Side-chain changes in a minibinder against a metallopeptidase

The starting design is a helical minibinder of 75 residues that lies against its target, a metallopeptidase, mainly through its first helix. All structures and effects on binding described here come from computation, with no experimental measurement.

Target sequence: MTFKSFEQYATAKGLNCRVTPEPQNSDYQSGITEIAGTTWHIRTARTTPTKKGAFVAFWTRDKAGKTTPFSTQNAQGGLLVFVEQGTHRGVFTFTAEHLERLGITAGCSAGKRGFRVYPSWCTDLNPQATAAQRAQAPAFSCY

Starting binder sequence: GDDDDNDEDDDKLFEQLYILLDELRVARRRRAAAGGSGKKSAEERRIINELAKVLRKMKKNGLEKDVALYMYVLN

This is the structural model for those sequences.
Amino acid sequence: MTFKSFEQYATAKGLNCRVTPEPQNSDYQSGITEIAGTTWHIRTARTTPTKKGAFVAFWTRDKAGKTTPFSTQNAQGGLLVFVEQGTHRGVFTFTAEHLERLGITAGCSAGKRGFRVYPSWCTDLNPQATAAQRAQAPAFSCY
Amino acid sequence: GDDDDNDEDDDKLFEQLYILLDELRVARRRRAAAGGSGKKSAEERRIINELAKVLRKMKKNGLEKDVALYMYVLN
């Protein structure tokens, strides 16, 4: 398994970080890395041809083996979501607090096992997708 | 537009799809680790049947371009 997007990002940022593969969500190049003493989950989102944006899985298994959202406590420092679409390349750096505000991690909300991200280059979005893009925008950057 | 209401329903189908694809990958690794000869396990067949159901729902919802990306995985 390779972490091509993270490796390019790390090179651009001058980071020397290793990625440990996660056992779940491997269709999304799932991993964990430590950056400046903080543990981050890593995913590469997938383009879904019929829908704008990109979809990403972010779930784990409970003791019974059932799929479940990450809790706010188990999200560590947060989640890096990489998106490549055509010539466009970017990353969402979602802190644990940001994931909670978005309702992704379980705590105040039930959480989600996957969600859609909308990079800044996505245009002509419907109202719900526009709101999602706006809420995600503070985390987004190109590299 | 007027189609906004279906995005959450469609994304639930993508969620189900990718959970099942991950389960299938795990089941295939489990069979390979046990020295399997290429015959699908009962677990794999059950997961493939559930994937077929999700893909049919996606096709009904107009997600045919997405469905086409995964049809070959069922064979």

Along the first helix, binder Asp7 and Asp10 form salt bridges with target Lys51, Asp11 with target Arg116, and Glu15 with target Arg113. Binder Phe14, Tyr18, Ile19 and Asp22 cover a surface that includes the target's aromatic Tyr28, Phe55 and Trp59, and Arg25 reaches target Ser26 and Asp27. Binder Leu63, in a loop, joins Lys65, Asp66 and Leu69 of the third helix against the target loop running from Thr48 to Lys51. Each variant is made from, and compared with, the best design so far, called the working design.

Tyrosine in place of Asp10, valine in place of Asp11 and isoleucine in place of Arg29 together appear to impair predicted binding severely. Tyr10 still rests on target Lys51 and Val11 on target Arg116, but both salt bridges are gone. Position 29 has no lasting contact either way, so the likely cost is depriving these basic side chains of polar partners.

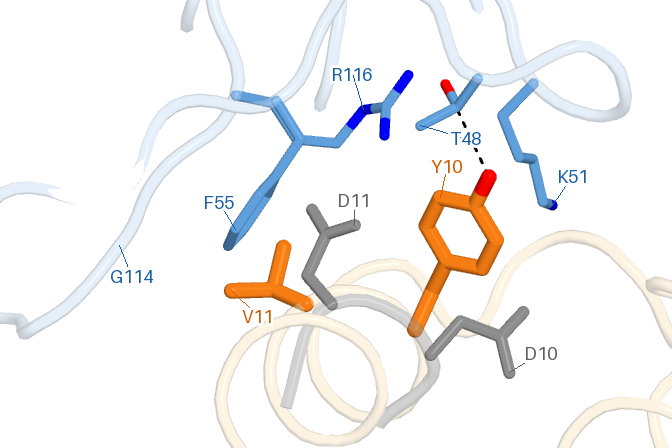
Valine in place of Asp11 and tyrosine in place of Asp10, with old side chains in gray, new ones in orange, and target residues including Lys51, Phe55 and Arg116 in blue. Only one of the repeated predictions is pictured each time, with dashes for its possible hydrogen bonds; only those that persist from model to model count as bonds in the text.

With tryptophan in place of Asp7 and glutamine in place of Glu15, the modelled grip on the target loosens. Trp7 lies against target Lys51 and Asn126 without the aspartate's salt bridge and hydrogen bond. Gln15 exchanges its salt bridge for hydrogen bonds to the backbone of target Arg113 and Gly114. The unreplaced polar contacts at position 7 may be the greater loss.

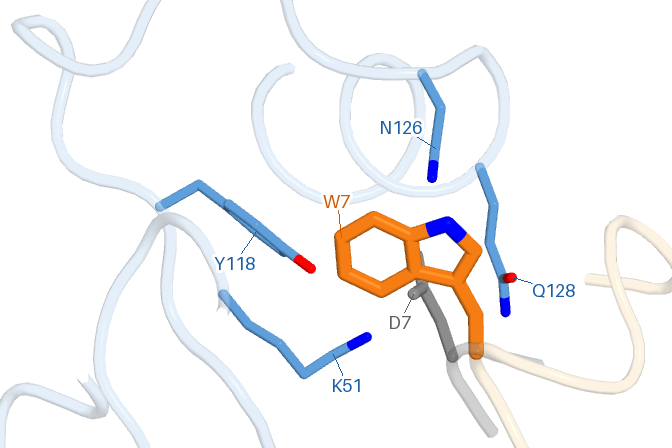
Tryptophan in place of Asp7, with target Lys51, Tyr118, Asn126 and Gln128.

Introducing histidine in place of Asp4, leucine in place of Ile19 and glutamine in place of Arg25 leaves predicted affinity about the same. Leu19 keeps the packing on target Trp59 and Arg113 and adds Thr67, as suits a similar aliphatic side chain. His4 leaves target Asn126, while Gln25 retains the hydrogen bond to target Ser26 but cannot form the salt bridge with Asp27. These changes are not kept.

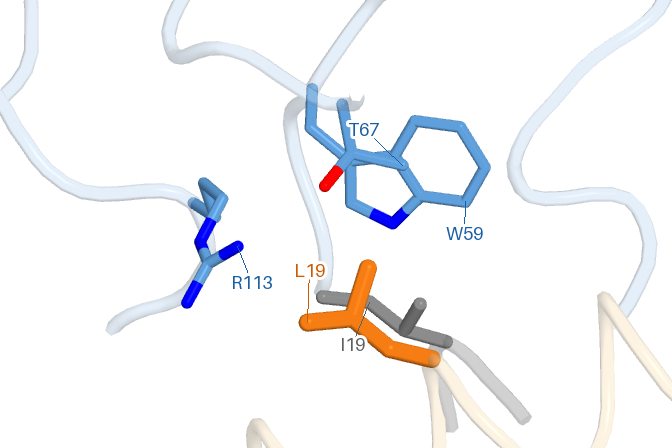
Leucine in place of Ile19, with target Trp59, Thr67 and Arg113.

The variant with asparagine in place of Asp7, tryptophan in place of Asp11 and histidine in place of Arg25 is worth a look, because it greatly impairs computed binding. None of the new residues holds a steady contact, so their salt bridges to target Lys51, Arg116 and Asp27 vanish. The binder shifts, and its Phe14 comes off target Phe55. An indole may be too bulky for position 11, although the other losses could contribute.

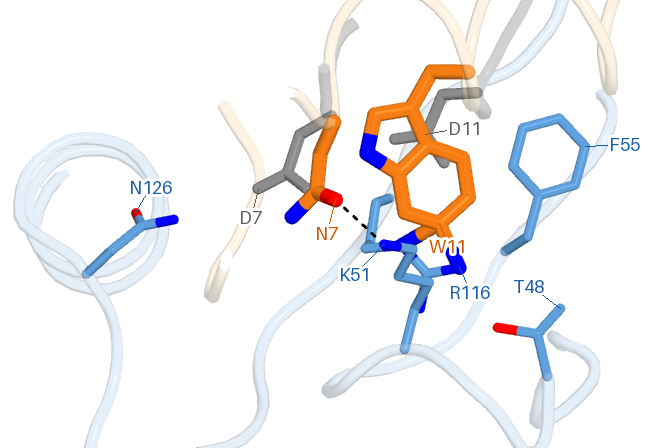
Tryptophan in place of Asp11 and asparagine in place of Asp7, with target Lys51, Phe55, Arg116 and Asn126.

With histidine in place of Asp5, leucine in place of Gly62 and aspartate in place of Leu69, binding is expected to be much reduced. Positions 5 and 62 are at most marginal to the interface, and Asp69 gives up the leucine's packing on target Pro49. Binder Leu63 and Asp66 also lose packing on target Thr50 and Thr48. Removing a flexible loop glycine, or adding a charge near the target's proline, may unsettle this patch.

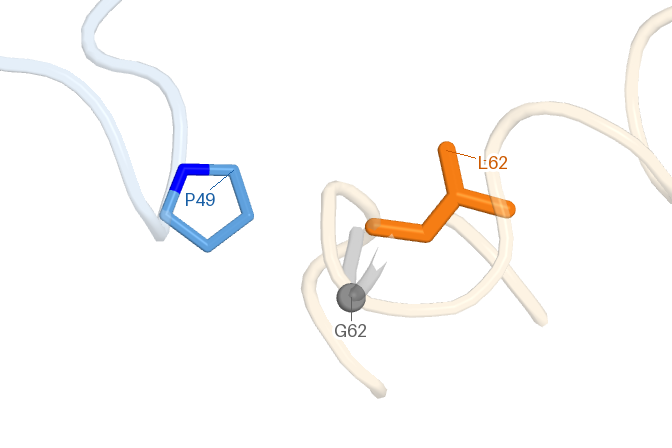
Leucine in place of Gly62, with target Pro49 and the old binder laid onto the new pose.

Serine in place of Tyr18 and aspartate in place of Glu23 appear to improve predicted binding. The tyrosine packs against target Tyr28, Arg46 and Phe55, whereas the much smaller serine keeps the Tyr28 contact and hydrogen bonds to target Trp59. Asp23 forms a salt bridge with target Arg61, which the glutamate only grazes. Binder Glu8, Ile19 and Leu21 gain contacts with target Gln128, Thr67 and Asp27, respectively, suggesting that the helix seats more closely. Both changes enter the working design, and their shares of the gain cannot be separated.

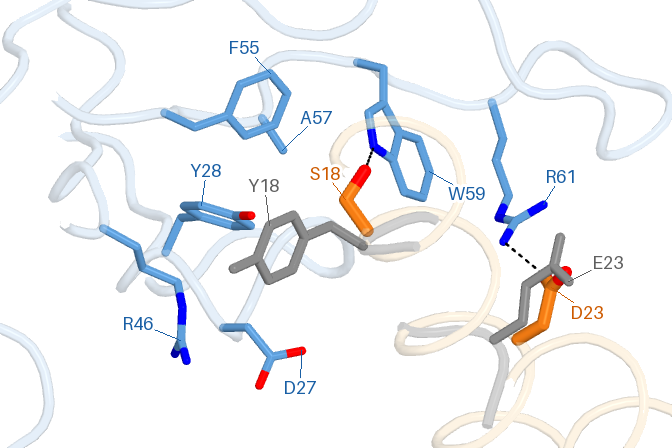
Serine in place of Tyr18 and aspartate in place of Glu23, with target Tyr28, Arg46, Phe55, Trp59 and Arg61.

The predicted grip of the variant with threonine in place of Lys12, valine in place of Asp23 and lysine in place of Arg25 loosens. Position 12 stays off the target, and Lys25 keeps the hydrogen bond to target Ser26 while pairing with Asp27. Val23 only brushes target Arg61, making that lost salt bridge the most plausible cause.

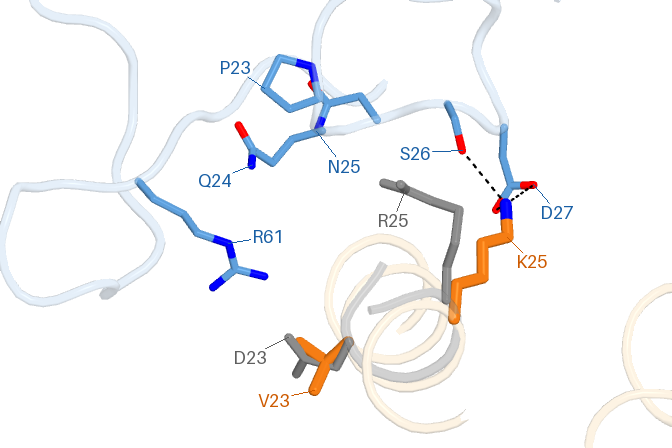
Lysine in place of Arg25 and valine in place of Asp23, with target Ser26, Asp27 and Arg61.

Introducing asparagine in place of Asp2 and leucine in place of Val26 leaves computed affinity essentially unchanged. Position 2 makes no stable contact in either form, and the longer Leu26 only just reaches target Arg61. The working design stays as it is.

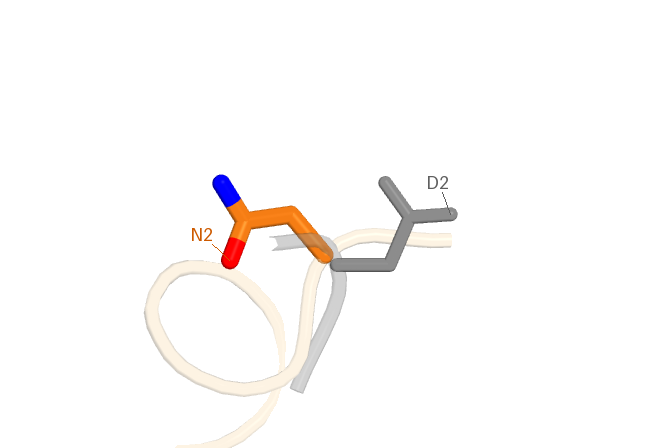
Asparagine in place of Asp2, with no target residue near enough to draw.

Serine in place of Asp3, asparagine in place of Asp11 and alanine in place of Val73 merit a look, because together they hardly move predicted binding. Asn11 still packs on target Phe55 and replaces the salt bridge to Arg116 with a hydrogen bond, so a small neutral polar group seems sufficient here. Ser3 and Ala73 have no steady target contact. None of the changes is carried forward.

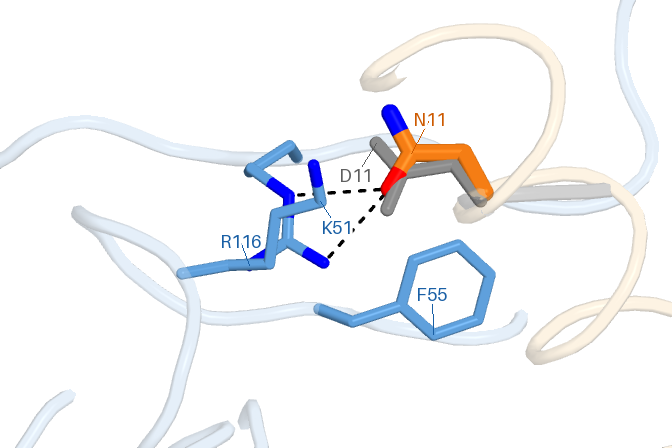
Asparagine in place of Asp11, with target Lys51, Phe55 and Arg116.

With methionine in place of Asp11, serine in place of Glu15 and methionine in place of Ser18, modelled binding is sharply reduced. Met11 lies against target Phe55, Gly114 and Phe115 but abandons Arg116. Ser15 bonds to the backbone of target Gly114 instead of pairing with Arg113, and Met18 loses the hydrogen bond to target Trp59. Added nonpolar contact apparently cannot make up for these polar interactions.

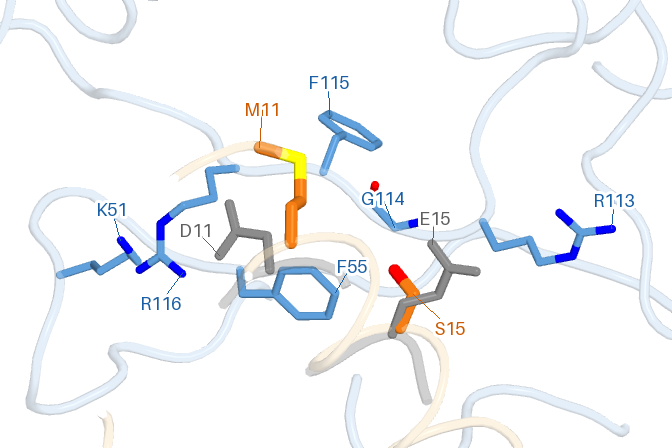
Methionine in place of Asp11 and serine in place of Glu15, with target Phe55, Arg113, Gly114, Phe115 and Arg116.

Alanine in place of Phe14, tryptophan in place of Ile19 and glutamate in place of Lys65 appear to weaken predicted binding greatly. Ala14 still meets target Phe55 but no longer Thr48. Trp19 adds target Arg113 to the isoleucine's contacts, and Glu65 stays on target Pro49. Elsewhere, binder Tyr70 loses a hydrogen bond to target Arg46. Removing the phenyl ring may leave a hollow, though bulk at 19 or charge reversal at 65 could also matter.

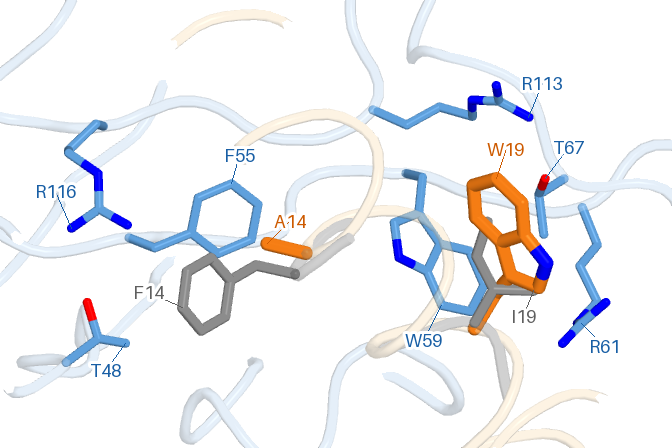
Tryptophan in place of Ile19 and alanine in place of Phe14, with target Thr48, Phe55, Trp59, Thr67 and Arg113.

With tryptophan in place of Asp10, valine in place of Asp11 and glutamine in place of Asp66, the computed grip loosens drastically. The salt bridges to target Lys51 and Arg116 again give way to packing alone. Gln66 rests on target Pro49, losing the aspartate's contact with Thr48 and its hydrogen bonds to the side chain and backbone of Thr50. The loss of polar anchors on both helices probably accounts for the result.

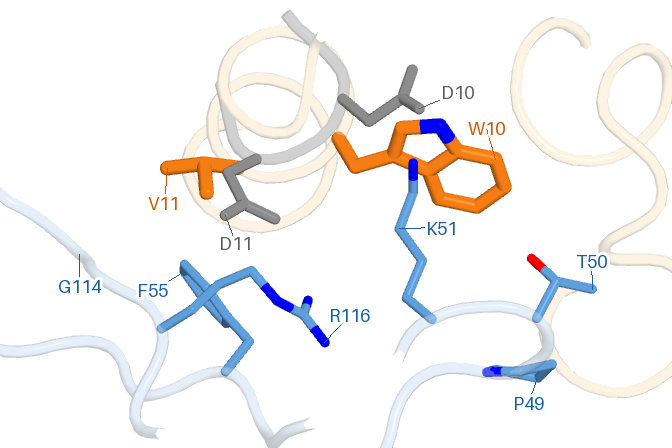
Valine in place of Asp11 and tryptophan in place of Asp10, with target Lys51, Phe55 and Arg116.

Introducing leucine in place of Asp3 and serine in place of Ile19 decreases predicted affinity. Position 3 loses only a glancing contact with target Asn126. Ser19 hydrogen bonds to target Thr67 but no longer covers Trp59, which suggests that this aromatic surface is better served by a hydrophobic partner.

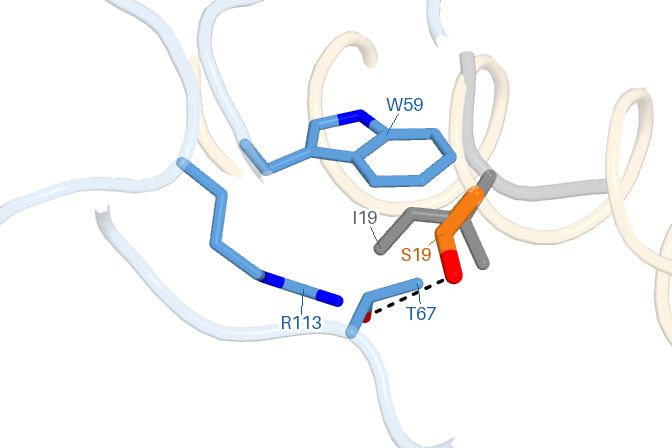
Serine in place of Ile19, with target Trp59, Thr67 and Arg113.

The variant with glutamine in place of Asn6, serine in place of Lys39 and proline in place of Leu69 deserves attention, because modelled binding scarcely moves. Position 6 still skims target Lys51, and position 39 remains off the interface. Pro69 loses the packing on target Pro49, so that contact seems dispensable. The changes are not retained.

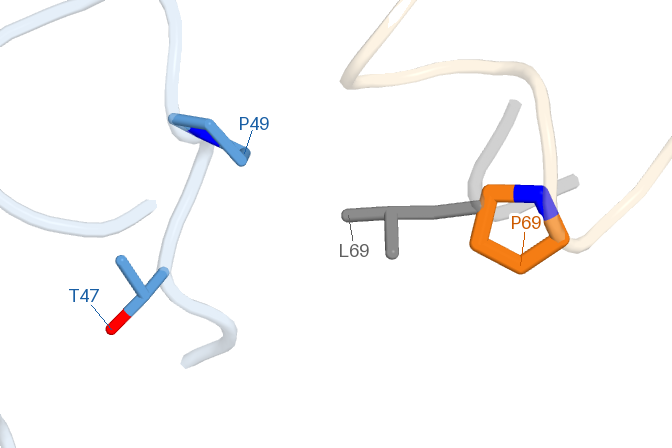
Proline in place of Leu69, with target Thr47 and Pro49.

With tyrosine in place of Asp4 and valine in place of Glu15, binding is expected to be roughly maintained. Tyr4 trades a hydrogen bond to target Asn126 for packing along Asn126, Pro127 and Gln128. Val15 loses the salt bridge but lies against target Phe55, Arg113 and Gly114. The new packing may offset the polar losses, and the working design is unchanged.

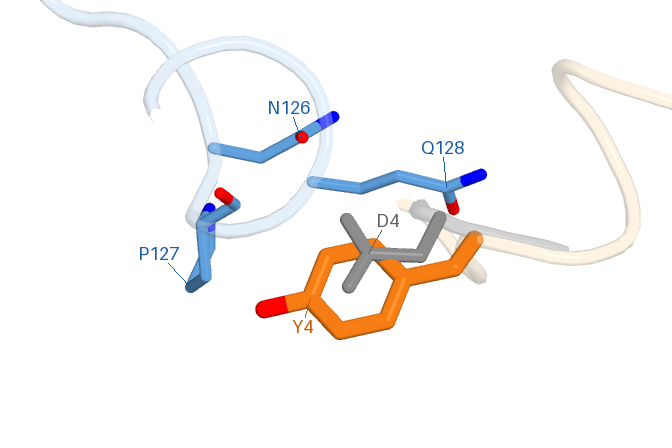
Tyrosine in place of Asp4, with target Asn126, Pro127 and Gln128.

Asparagine in place of Asp11, leucine in place of Val26 and serine in place of Lys39 appear to have little effect on predicted binding. Asn11 again packs on target Phe55 and hydrogen bonds to Arg116, supporting the view that it can stand in for aspartate. Leu26 grazes target Arg61, and Ser39 finds no lasting partner. This variant is also set aside.

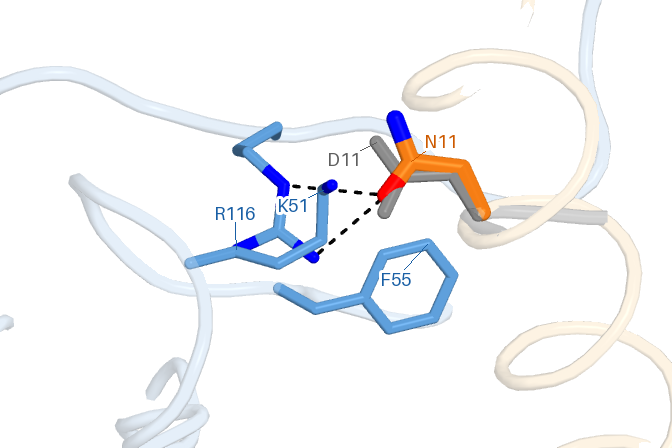
Asparagine in place of Asp11, alongside target Lys51, Phe55 and Arg116.

The modelled grip of the variant with lysine in place of Glu15 and alanine in place of Tyr70 loosens. Lys15 puts a positive charge beside target Arg113, where the glutamate forms a salt bridge. Ala70 loses the tyrosine's packing and hydrogen bond with target Arg46. Repulsion, the missing tyrosine or both could be responsible.

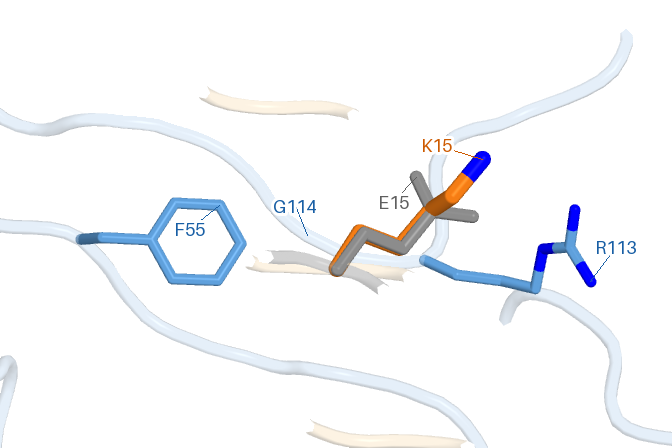
Lysine in place of Glu15, with target Phe55, Arg113 and Gly114.

Introducing glutamate in place of Asp4, glutamine in place of Asn6 and isoleucine in place of Leu51 increases predicted affinity. Where Asp4 hydrogen bonds to target Asn126, the longer Glu4 packs along Asn126, Pro127 and Gln128 and bonds to the backbone of Gln128. Binder Gln6 and Ile51 make no steady target contact. The added reach at position 4 is thus the most visible explanation, though effects within the binder are not excluded. All three changes enter the working design.

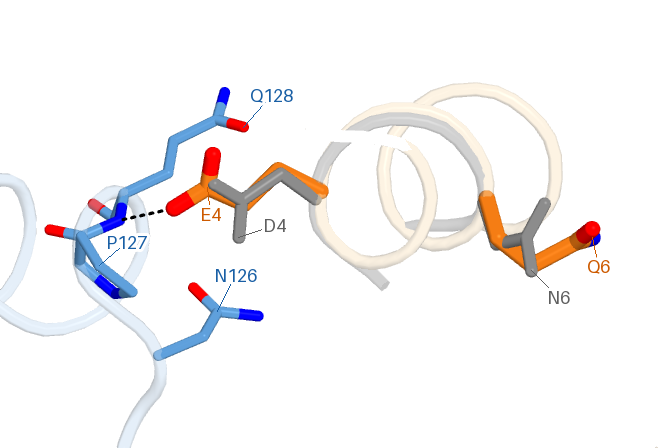
Glutamate in place of Asp4 and glutamine in place of Asn6, with target Asn126, Pro127 and Gln128.

Glutamate in place of Asp9, arginine in place of Gln16 and leucine in place of Ala32 are worth noting, because they leave computed binding much as it is. None of these positions engages the target before or after. Binder Glu15 loses its salt bridge with target Arg113, and binder Ile19 its packing on that residue, at no evident cost. The changes are not adopted.

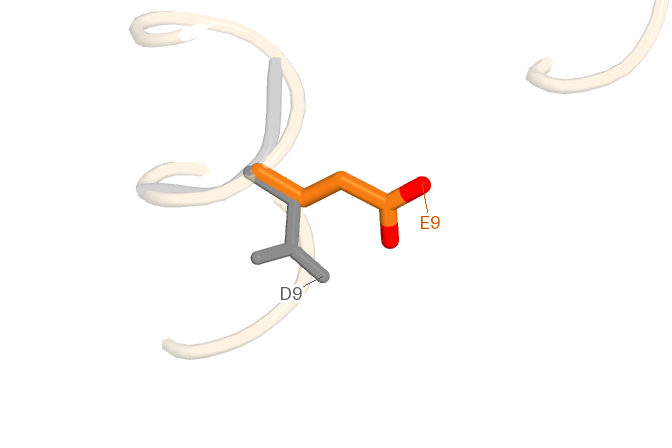
Glutamate in place of Asp9, with no target residue near enough to draw.

The best design overall carries Glu4, Gln6, Ser18, Asp23 and Ile51. It is predicted to bind far better than the starting design, and its interface is modelled with confidence.

Final binder sequence: GDDEDQDEDDDKLFEQLSILLDDLRVARRRRAAAGGSGKKSAEERRIINEIAKVLRKMKKNGLEKDVALYMYVLN

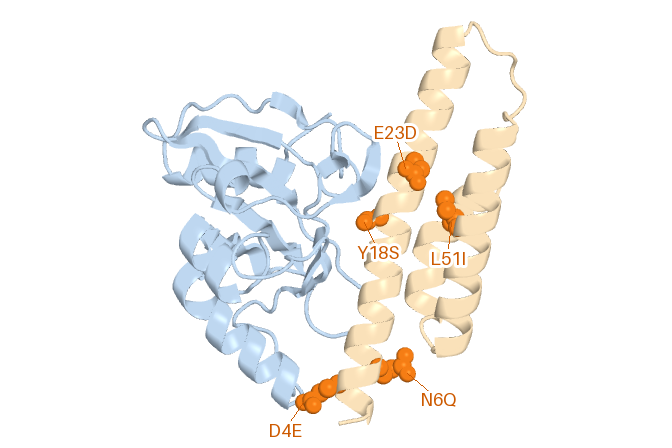
The final complex, with the target in pale blue, the binder in pale orange, and side chains that differ from the start as orange spheres.

The predictions favor a first helix that offers short acidic side chains to the target's basic ones: aspartates at 7 and 10 for target Lys51, at 23 for target Arg61, and at 11, where asparagine also serves, for target Arg116. Between them, they favor phenylalanine at 14 against target Thr48 and Phe55, with a small hydrogen-bonding serine at 18 and isoleucine or leucine at 19 beside target Trp59. Glutamate at 4 extends the interface along target Asn126 to Gln128. On the third helix, the preferred residues are aspartate at 66 for target Thr50 and tyrosine at 70 for target Arg46. Binder positions 15 and 25 seem able to do without their salt bridges.

Because the changes come in groups, each of these preferences is an inference. On that basis, the predictions disfavor bulky or nonpolar replacements for the interface aspartates at 7, 10, 11 and 23, small side chains at 14 and 19, and a positive charge at 15. They also disfavor replacing the binder's loop glycine at 62 together with placing an acid at 69.